Side-chain changes in a nanobody against a YcfA-like protein

The starting design was a nanobody (VHH) modelled against a YcfA-like protein from Actinomycetota, lying across the target's C-terminal helix and nearby N-terminus.

Target sequence: MSPALADLPLRKVVDALKKAGFAHVRTKGSHAVFQNADGRIVVVPQHPTVKRGTLASILRQAGLTPAEFLLLLR

Starting nanobody: EVQLVESGGRLVRTGGSLRLSCAASGFTSDIRVMGWFRQAPGKEREVVAAISLRFGPTTHASFVKGRFTISRDNAKNTVYLQMNSLKPEDTAVYYCAAITATTRLNPWDFDYWGQGTQVTVSS

Here is the predicted structure of the unmutated complex.
């Protein structure tokens, strides 16, 4: 079982967001903007590695618990 | 408020099988994830398996290696743990737990806990 959240490759974060129903709608500068069917917005910095603190912010914006997110990474 | 009630724990022989059940009641529509944890005497509580009620995916701890399977019924917030090829080291109190909150950083820091059900695997 995976431990607490760690730094992750950007592609894995994006894949999990897509599985949670978020779609990339635009990129503004160094940030990708994702939106789900309910209109919830998630802003993802376009770094190859998403740091743990940034990941926590992404999950809060997405309304995902860390457990839900980890389950989506599989 | 969510209440969780585990059932099914008992004494079984090594190599045996057992199915645990967890029934959730109360404000169950707010539950995001349910999971099974276990705690053997003198050991820290550890996650065994978890399932996303919103999205479906499951995960299992590596120490069960395909021997345990978490599942849910389609219509209810009831989850199961099918335990096969049981070993004495699986002896523990098994807890059902649930997440309703979105702000935690530790994925295995669950909000609600059942009272536990004892599983004992004899040699």
């Amino acid at each position: 079982m995976s431990p607490a959240l760690a730094d992750l490759p950007l592609r894995k974060v994006v894949d999990a967001l897509k599985k949670a129903g978020f779609a990339h709608v635009r990129t503004k500068g160094s940030h990708a903007v994702f939106q789900n069917a309910d209109g919830r917005i998630v802003v993802v910095p376009q770094h190859p590695t998403v740091k743990r603190g940034t990941l926590a912010s992404i999950l809060r914006q997405a309304g995902l618990t860390p457990a839900e997110f980890l389950l989506l990474l599989r | 408020e969510v209440q969780l009630v585990e059932s099914g724990g008992r004494l079984v022989r090594t190599g045996g099988s057992l199915r645990l059940s967890c029934a959730a009641s109360g404000f169950t529509s707010d539950i995001r994830v349910m999971g099974w944890f276990r705690q053997a005497p003198g050991k820290e509580r550890e996650v065994v398996a978890a399932i996303s009620l919103r999205f479906g995916p499951t995960t299992h701890a590596s120490f069960v290696k395909g021997r345990f399977t978490i599942s849910r019924d389609n219509a209810k917030n009831t989850v199961y743990l099918q335990m096969n090829s049981l070993k004495p080291e699986d002896t523990a109190v098994y807890y059902c737990a649930a997440i309703t909150a979105t702000t935690r950083l530790n994925p295995w820091d669950f909000d609600y806990w059942g009272q536990g059900t004892q599983v004992t695997v004899s040699s």

Numbering is sequential along each chain, not by an antibody scheme. Binder R32 and R54 formed salt bridges with target E68, while binder V33 and F55 rested against the helix. Binder P107 and W108 lay between that helix and the target's first residues.

All structures and effects on binding described here were computed, and none was measured in a laboratory. Each mutant was built on and compared with the best design so far, called the template.

1. I99E changed a CDR3 isoleucine that lay against target T65. With it introduced, predicted affinity held steady, and the template was kept. The glutamate hydrogen-bonded to T65, and binder F110 met target A67. The cost of taking a charge out of water may have offset these gains.

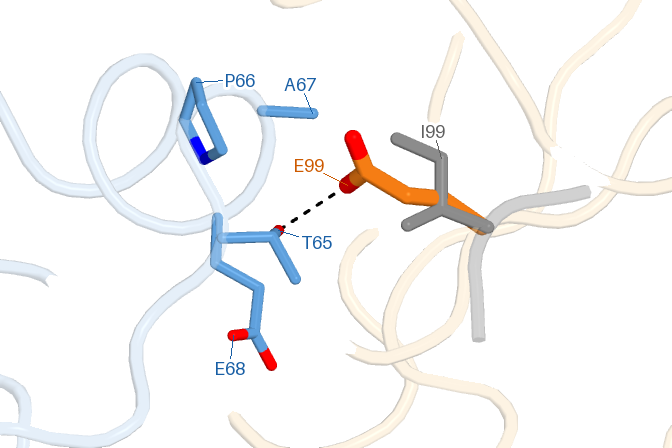
I99E near target T65, A67 and E68, with the old side chain gray, the new one orange and target residues blue. Each close-up shows one of several predicted models, with close polar atoms joined by dashes; some don't hold up in repeat predictions, and the text doesn't count them.

2. S52N changed a CDR2 serine that grazed target L71, and P107L a CDR3 proline seated among target P3, A4, P66, A67 and L70. Against the template, this mutant lost heavily on predicted affinity. It could not be placed reliably on the target. Crowding was plausible, but neither change could be singled out.

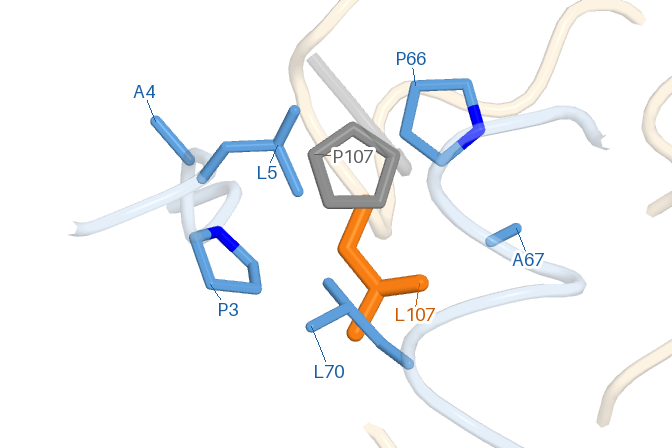
P107L with target P3, A4, P66, A67 and L70.

3. S52L alone replaced the serine at the edge of target L71. The mutant showed reduced binding in the prediction and was set aside. No dependable binding geometry emerged, so the position may have had too little room for leucine.

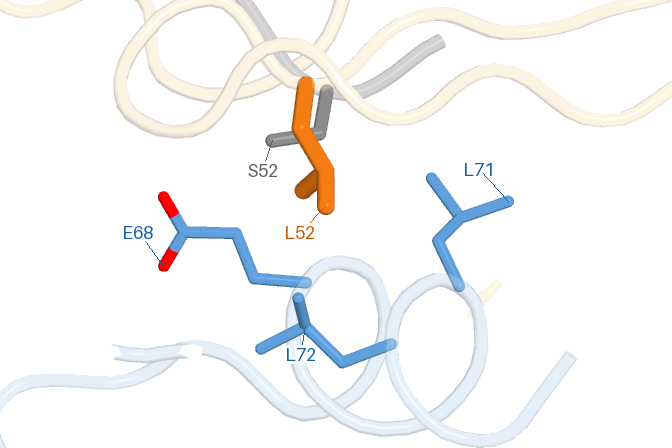
S52L with target E68, L71 and L72.

4. T102R lengthened a CDR3 residue that brushed target G63, L64 and T65. Predicted binding after the change was essentially the same, and the template stood. The arginine only skimmed T65, so its charge probably found no useful partner.

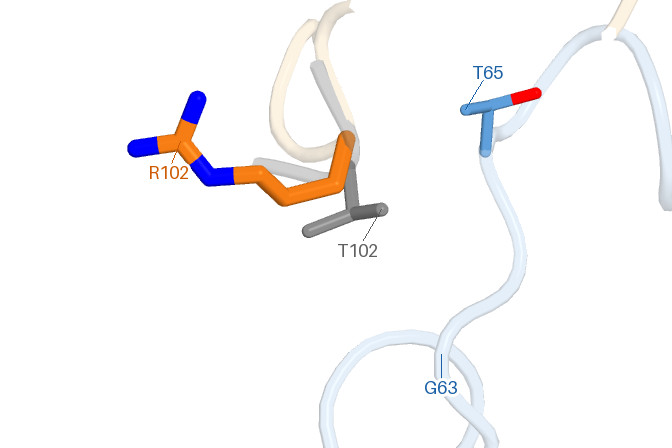
T102R with target G63 and T65.

5. R54N replaced a CDR2 arginine that paired with target E68 and hydrogen-bonded to the backbone of target G63. Interaction with the target was expected to be unaffected, and R54 stayed. The asparagine hydrogen-bonded to E68, and binder T102 settled against target T65. A neutral hydrogen bond apparently served about as well here as a salt bridge.

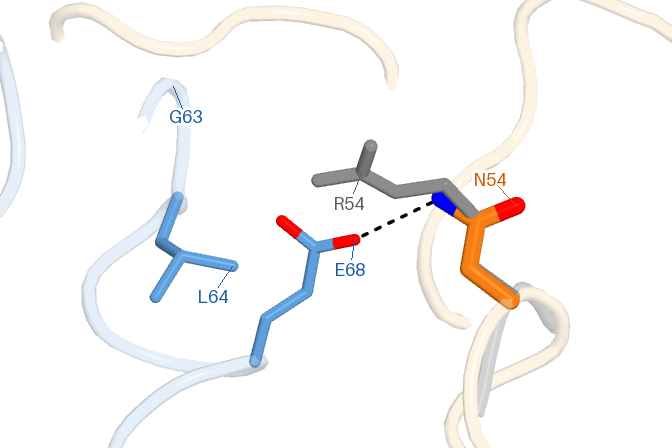
R54N with target G63, L64 and E68.

6. P107A removed the proline ring that sat among target P3, A4, P66, A67 and L70. With alanine introduced, predicted affinity rose, and the mutant became the template. A107 still met P66, A67 and L70 and formed a backbone-to-backbone hydrogen bond with P3. Binder T59 and T102 gained packing against target R74 and T65, respectively, while binder W108 lost its hydrogen bond to target S2. Unlike proline, alanine has a backbone NH to donate, which may explain the gain.

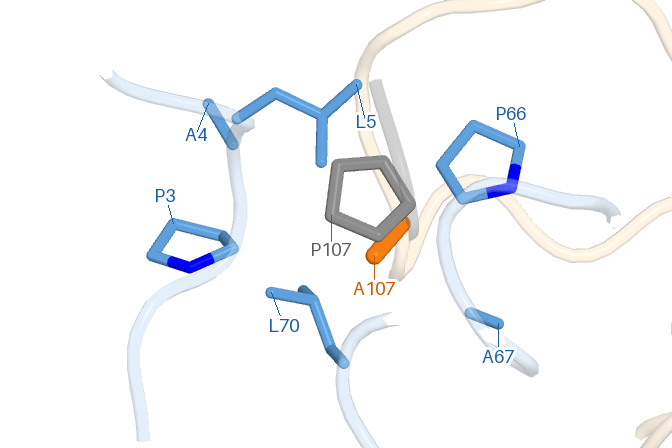
P107A with target P3, A4, P66, A67 and L70.

7. A50F and I51L changed adjacent CDR2 residues, both in faint contact with target L71. Against the template, the mutant lost on computed affinity. F50 reached target M1 and L51 remained peripheral. Binder W108 gained contacts, but binder V33, T102 and A107 each gave up some packing. The phenyl ring may have shifted the fit, although its effect was not isolated.

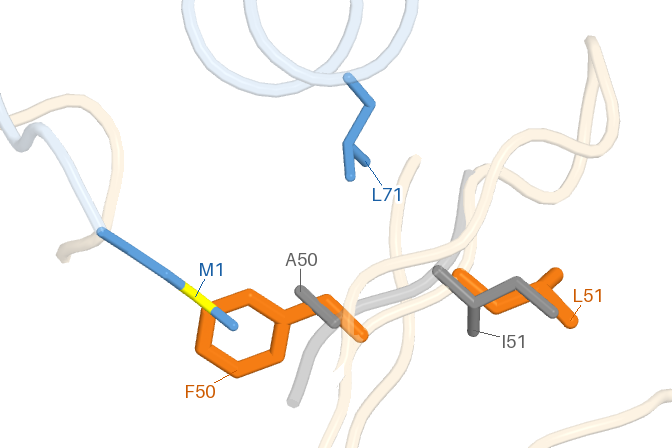
A50F and I51L with target M1 and L71.

8. R32H replaced a CDR1 arginine that paired with target E68, lay against T65 and hydrogen-bonded to the G63 backbone. S52I replaced the serine now resting on target L71. The mutant showed greatly reduced predicted binding and was dropped. It had no reliable placement. Histidine is shorter and mostly neutral, and isoleucine is bulkier than serine, so either could have contributed.

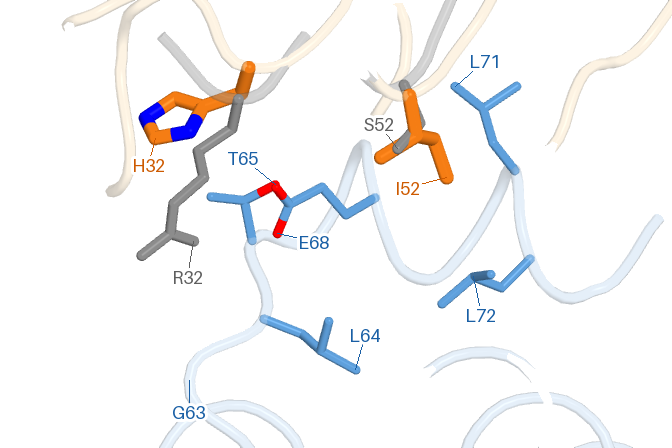
R32H and S52I with target G63, T65, E68 and L71.

9. A50K put a charge at the fringe of target L71, and A107V enlarged the alanine that touched target P3, P66, A67 and L70. Modelled binding after these changes was reduced, and neither was kept. K50 only grazed L71, V107 held no consistent contact, and binder R32 lost its salt bridge and hydrogen bond. Binder L105 reached target R60, and binder W108 reached target A4 and L5, suggesting that the nanobody had shifted.

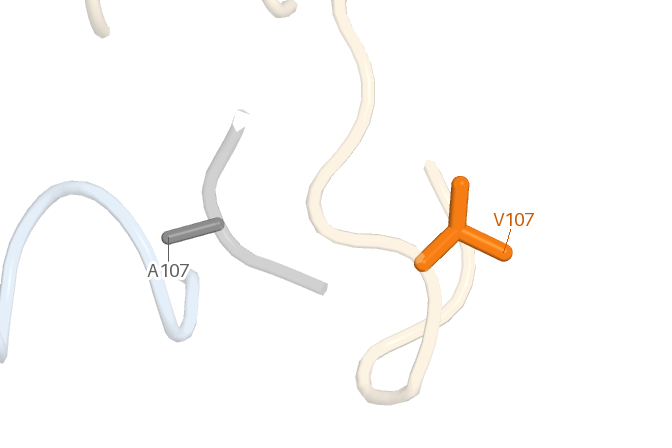
A107V, with the old binder laid onto the new pose and no target residue near enough to draw.

10. I99E was made on the template carrying A107, where the isoleucine only brushed target T65 and A67. Interaction was predicted to be disfavoured, and the template stood. E99 again hydrogen-bonded to T65 and binder F110 met A67, but binder S52 and T102 lost their packing. The new bond perhaps did not repay those losses.

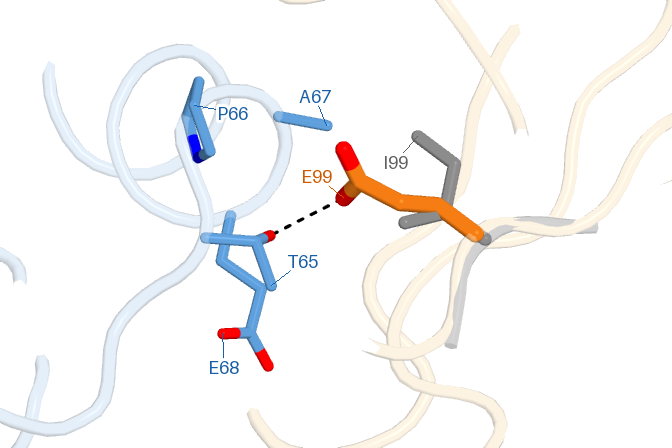
I99E with target T65, P66, A67 and E68.

11. R32K changed the arginine engaging target G63, T65 and E68, and W108I the CDR3 tryptophan covering target M1, S2, P3 and A67. With both introduced, predicted affinity fell sharply, and they were dropped. No trustworthy complex emerged. Lysine lacks arginine's branched hydrogen-bonding group and isoleucine lacks tryptophan's broad face, and either loss may have mattered.

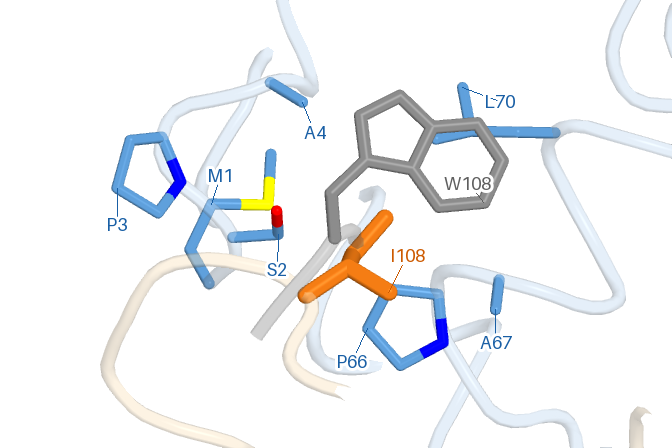
W108I with target M1, S2, P3 and A67.

12. T59G removed a CDR2 side chain lying against target L71 and R74, while I99E replaced the isoleucine near target T65 and A67. Against the template, the mutant won on predicted affinity, and both changes were carried forward. G59 made only glancing contact, and E99 hydrogen-bonded to T65. Binder A50 replaced S52 against target L71, binder W108 regained its bond to target S2, and binder F110 met A67, though binder R32 left T65. Since I99E alone had harmed the same template, T59G made the difference, possibly by letting the surfaces settle closer.

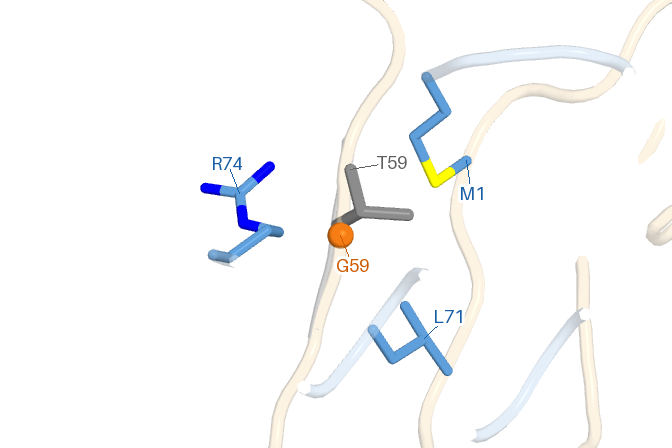
T59G with target M1, L71 and R74.

13. R32V replaced the arginine bonded to target G63 and E68, and G59W the glycine near target M1, L71 and R74. The mutant showed much weaker predicted binding and was set aside. V32 touched E68 without the polar bonds. W59 lay on L71, but binder A50 lost that contact, and binder V47 and W108 lost target M1. Both the missing charge and the added bulk were plausible causes.

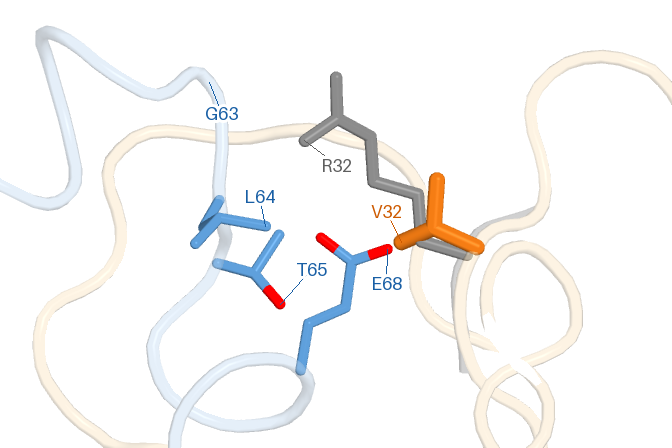
R32V with target G63, T65 and E68.

14. T58Y changed a CDR2 residue whose backbone hydrogen-bonded to target R74. W108L removed the ring spanning target M1, S2, P3, A67 and L70. Computed binding after these changes was greatly reduced, and the template stood. The complex was too uncertain for contacts to explain why.

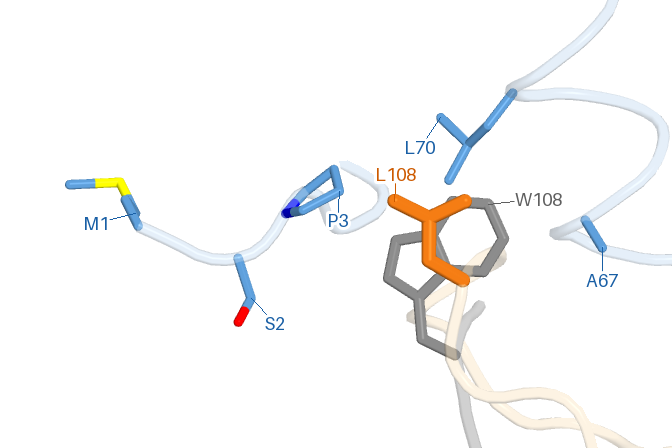
W108L with target M1, S2, P3, A67 and L70.

15. P57S replaced a CDR2 proline resting on target L71. Interaction was predicted to be favoured, and the mutant became the template. Serine rested on the same residue, so the contacts did not explain the gain. A less constrained backbone was one possibility.

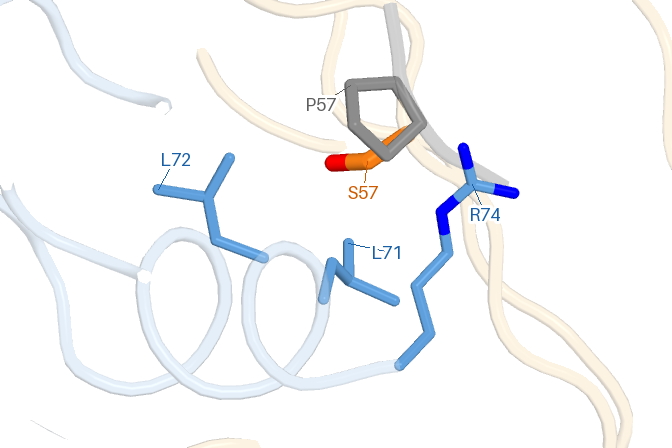
P57S with target L71, L72 and R74.

16. W108L alone replaced the tryptophan, which now lay against target M1, A67 and L71. With leucine introduced, predicted affinity fell, and W108 was kept. L108 packed only against target P3, and binder V47 lost target M1. Leucine was probably too small to span the target's N-terminus and helix.

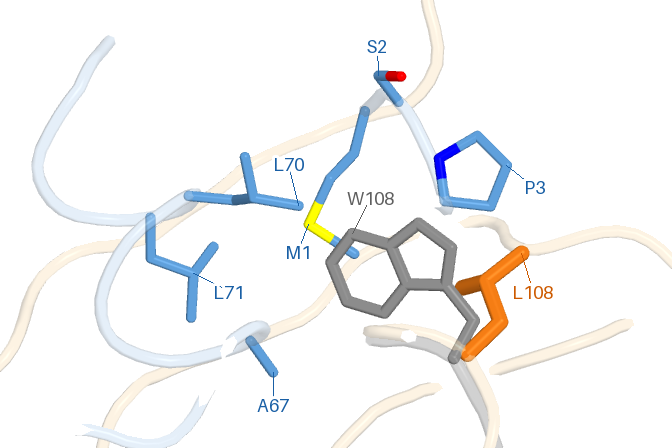
W108L with target M1, P3, A67 and L71.

The best design overall carried P57S, T59G, I99E and P107A. It was predicted to bind far better than the start, with moderate confidence in its modelled interface.

Final nanobody: EVQLVESGGRLVRTGGSLRLSCAASGFTSDIRVMGWFRQAPGKEREVVAAISLRFGSTGHASFVKGRFTISRDNAKNTVYLQMNSLKPEDTAVYYCAAETATTRLNAWDFDYWGQGTQVTVSS

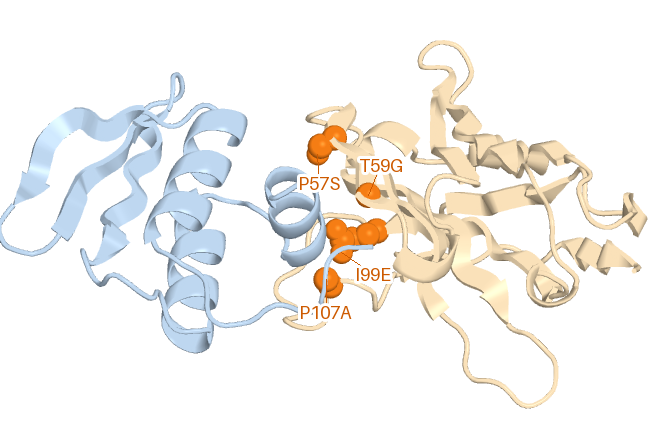
The whole final complex, with the target pale blue, the binder pale orange and side chains that differ from the start as orange spheres.

The predictions favoured a binder that covered the target helix around A67, L71 and L72 with nonpolar side chains, supplied by V33, A50, F55 and F110, and joined it to target M1 through the broad ring of W108. Among the polar contacts, binder R32 and R54 engaged target G63 and E68. Asparagine could replace R54, whereas every mutant lacking R32 fared far worse, although each carried a second change.

Elsewhere on the binder, the predictions favoured small residues: alanine over proline at 107, serine over proline at 57, and glycine at 59 alongside E99. The hydrogen bond from E99 to target T65 brought no predicted benefit by itself. Leucine at 52 or 108 was best avoided, as was, on the weaker evidence of paired changes, added bulk at 50, 59 or 107.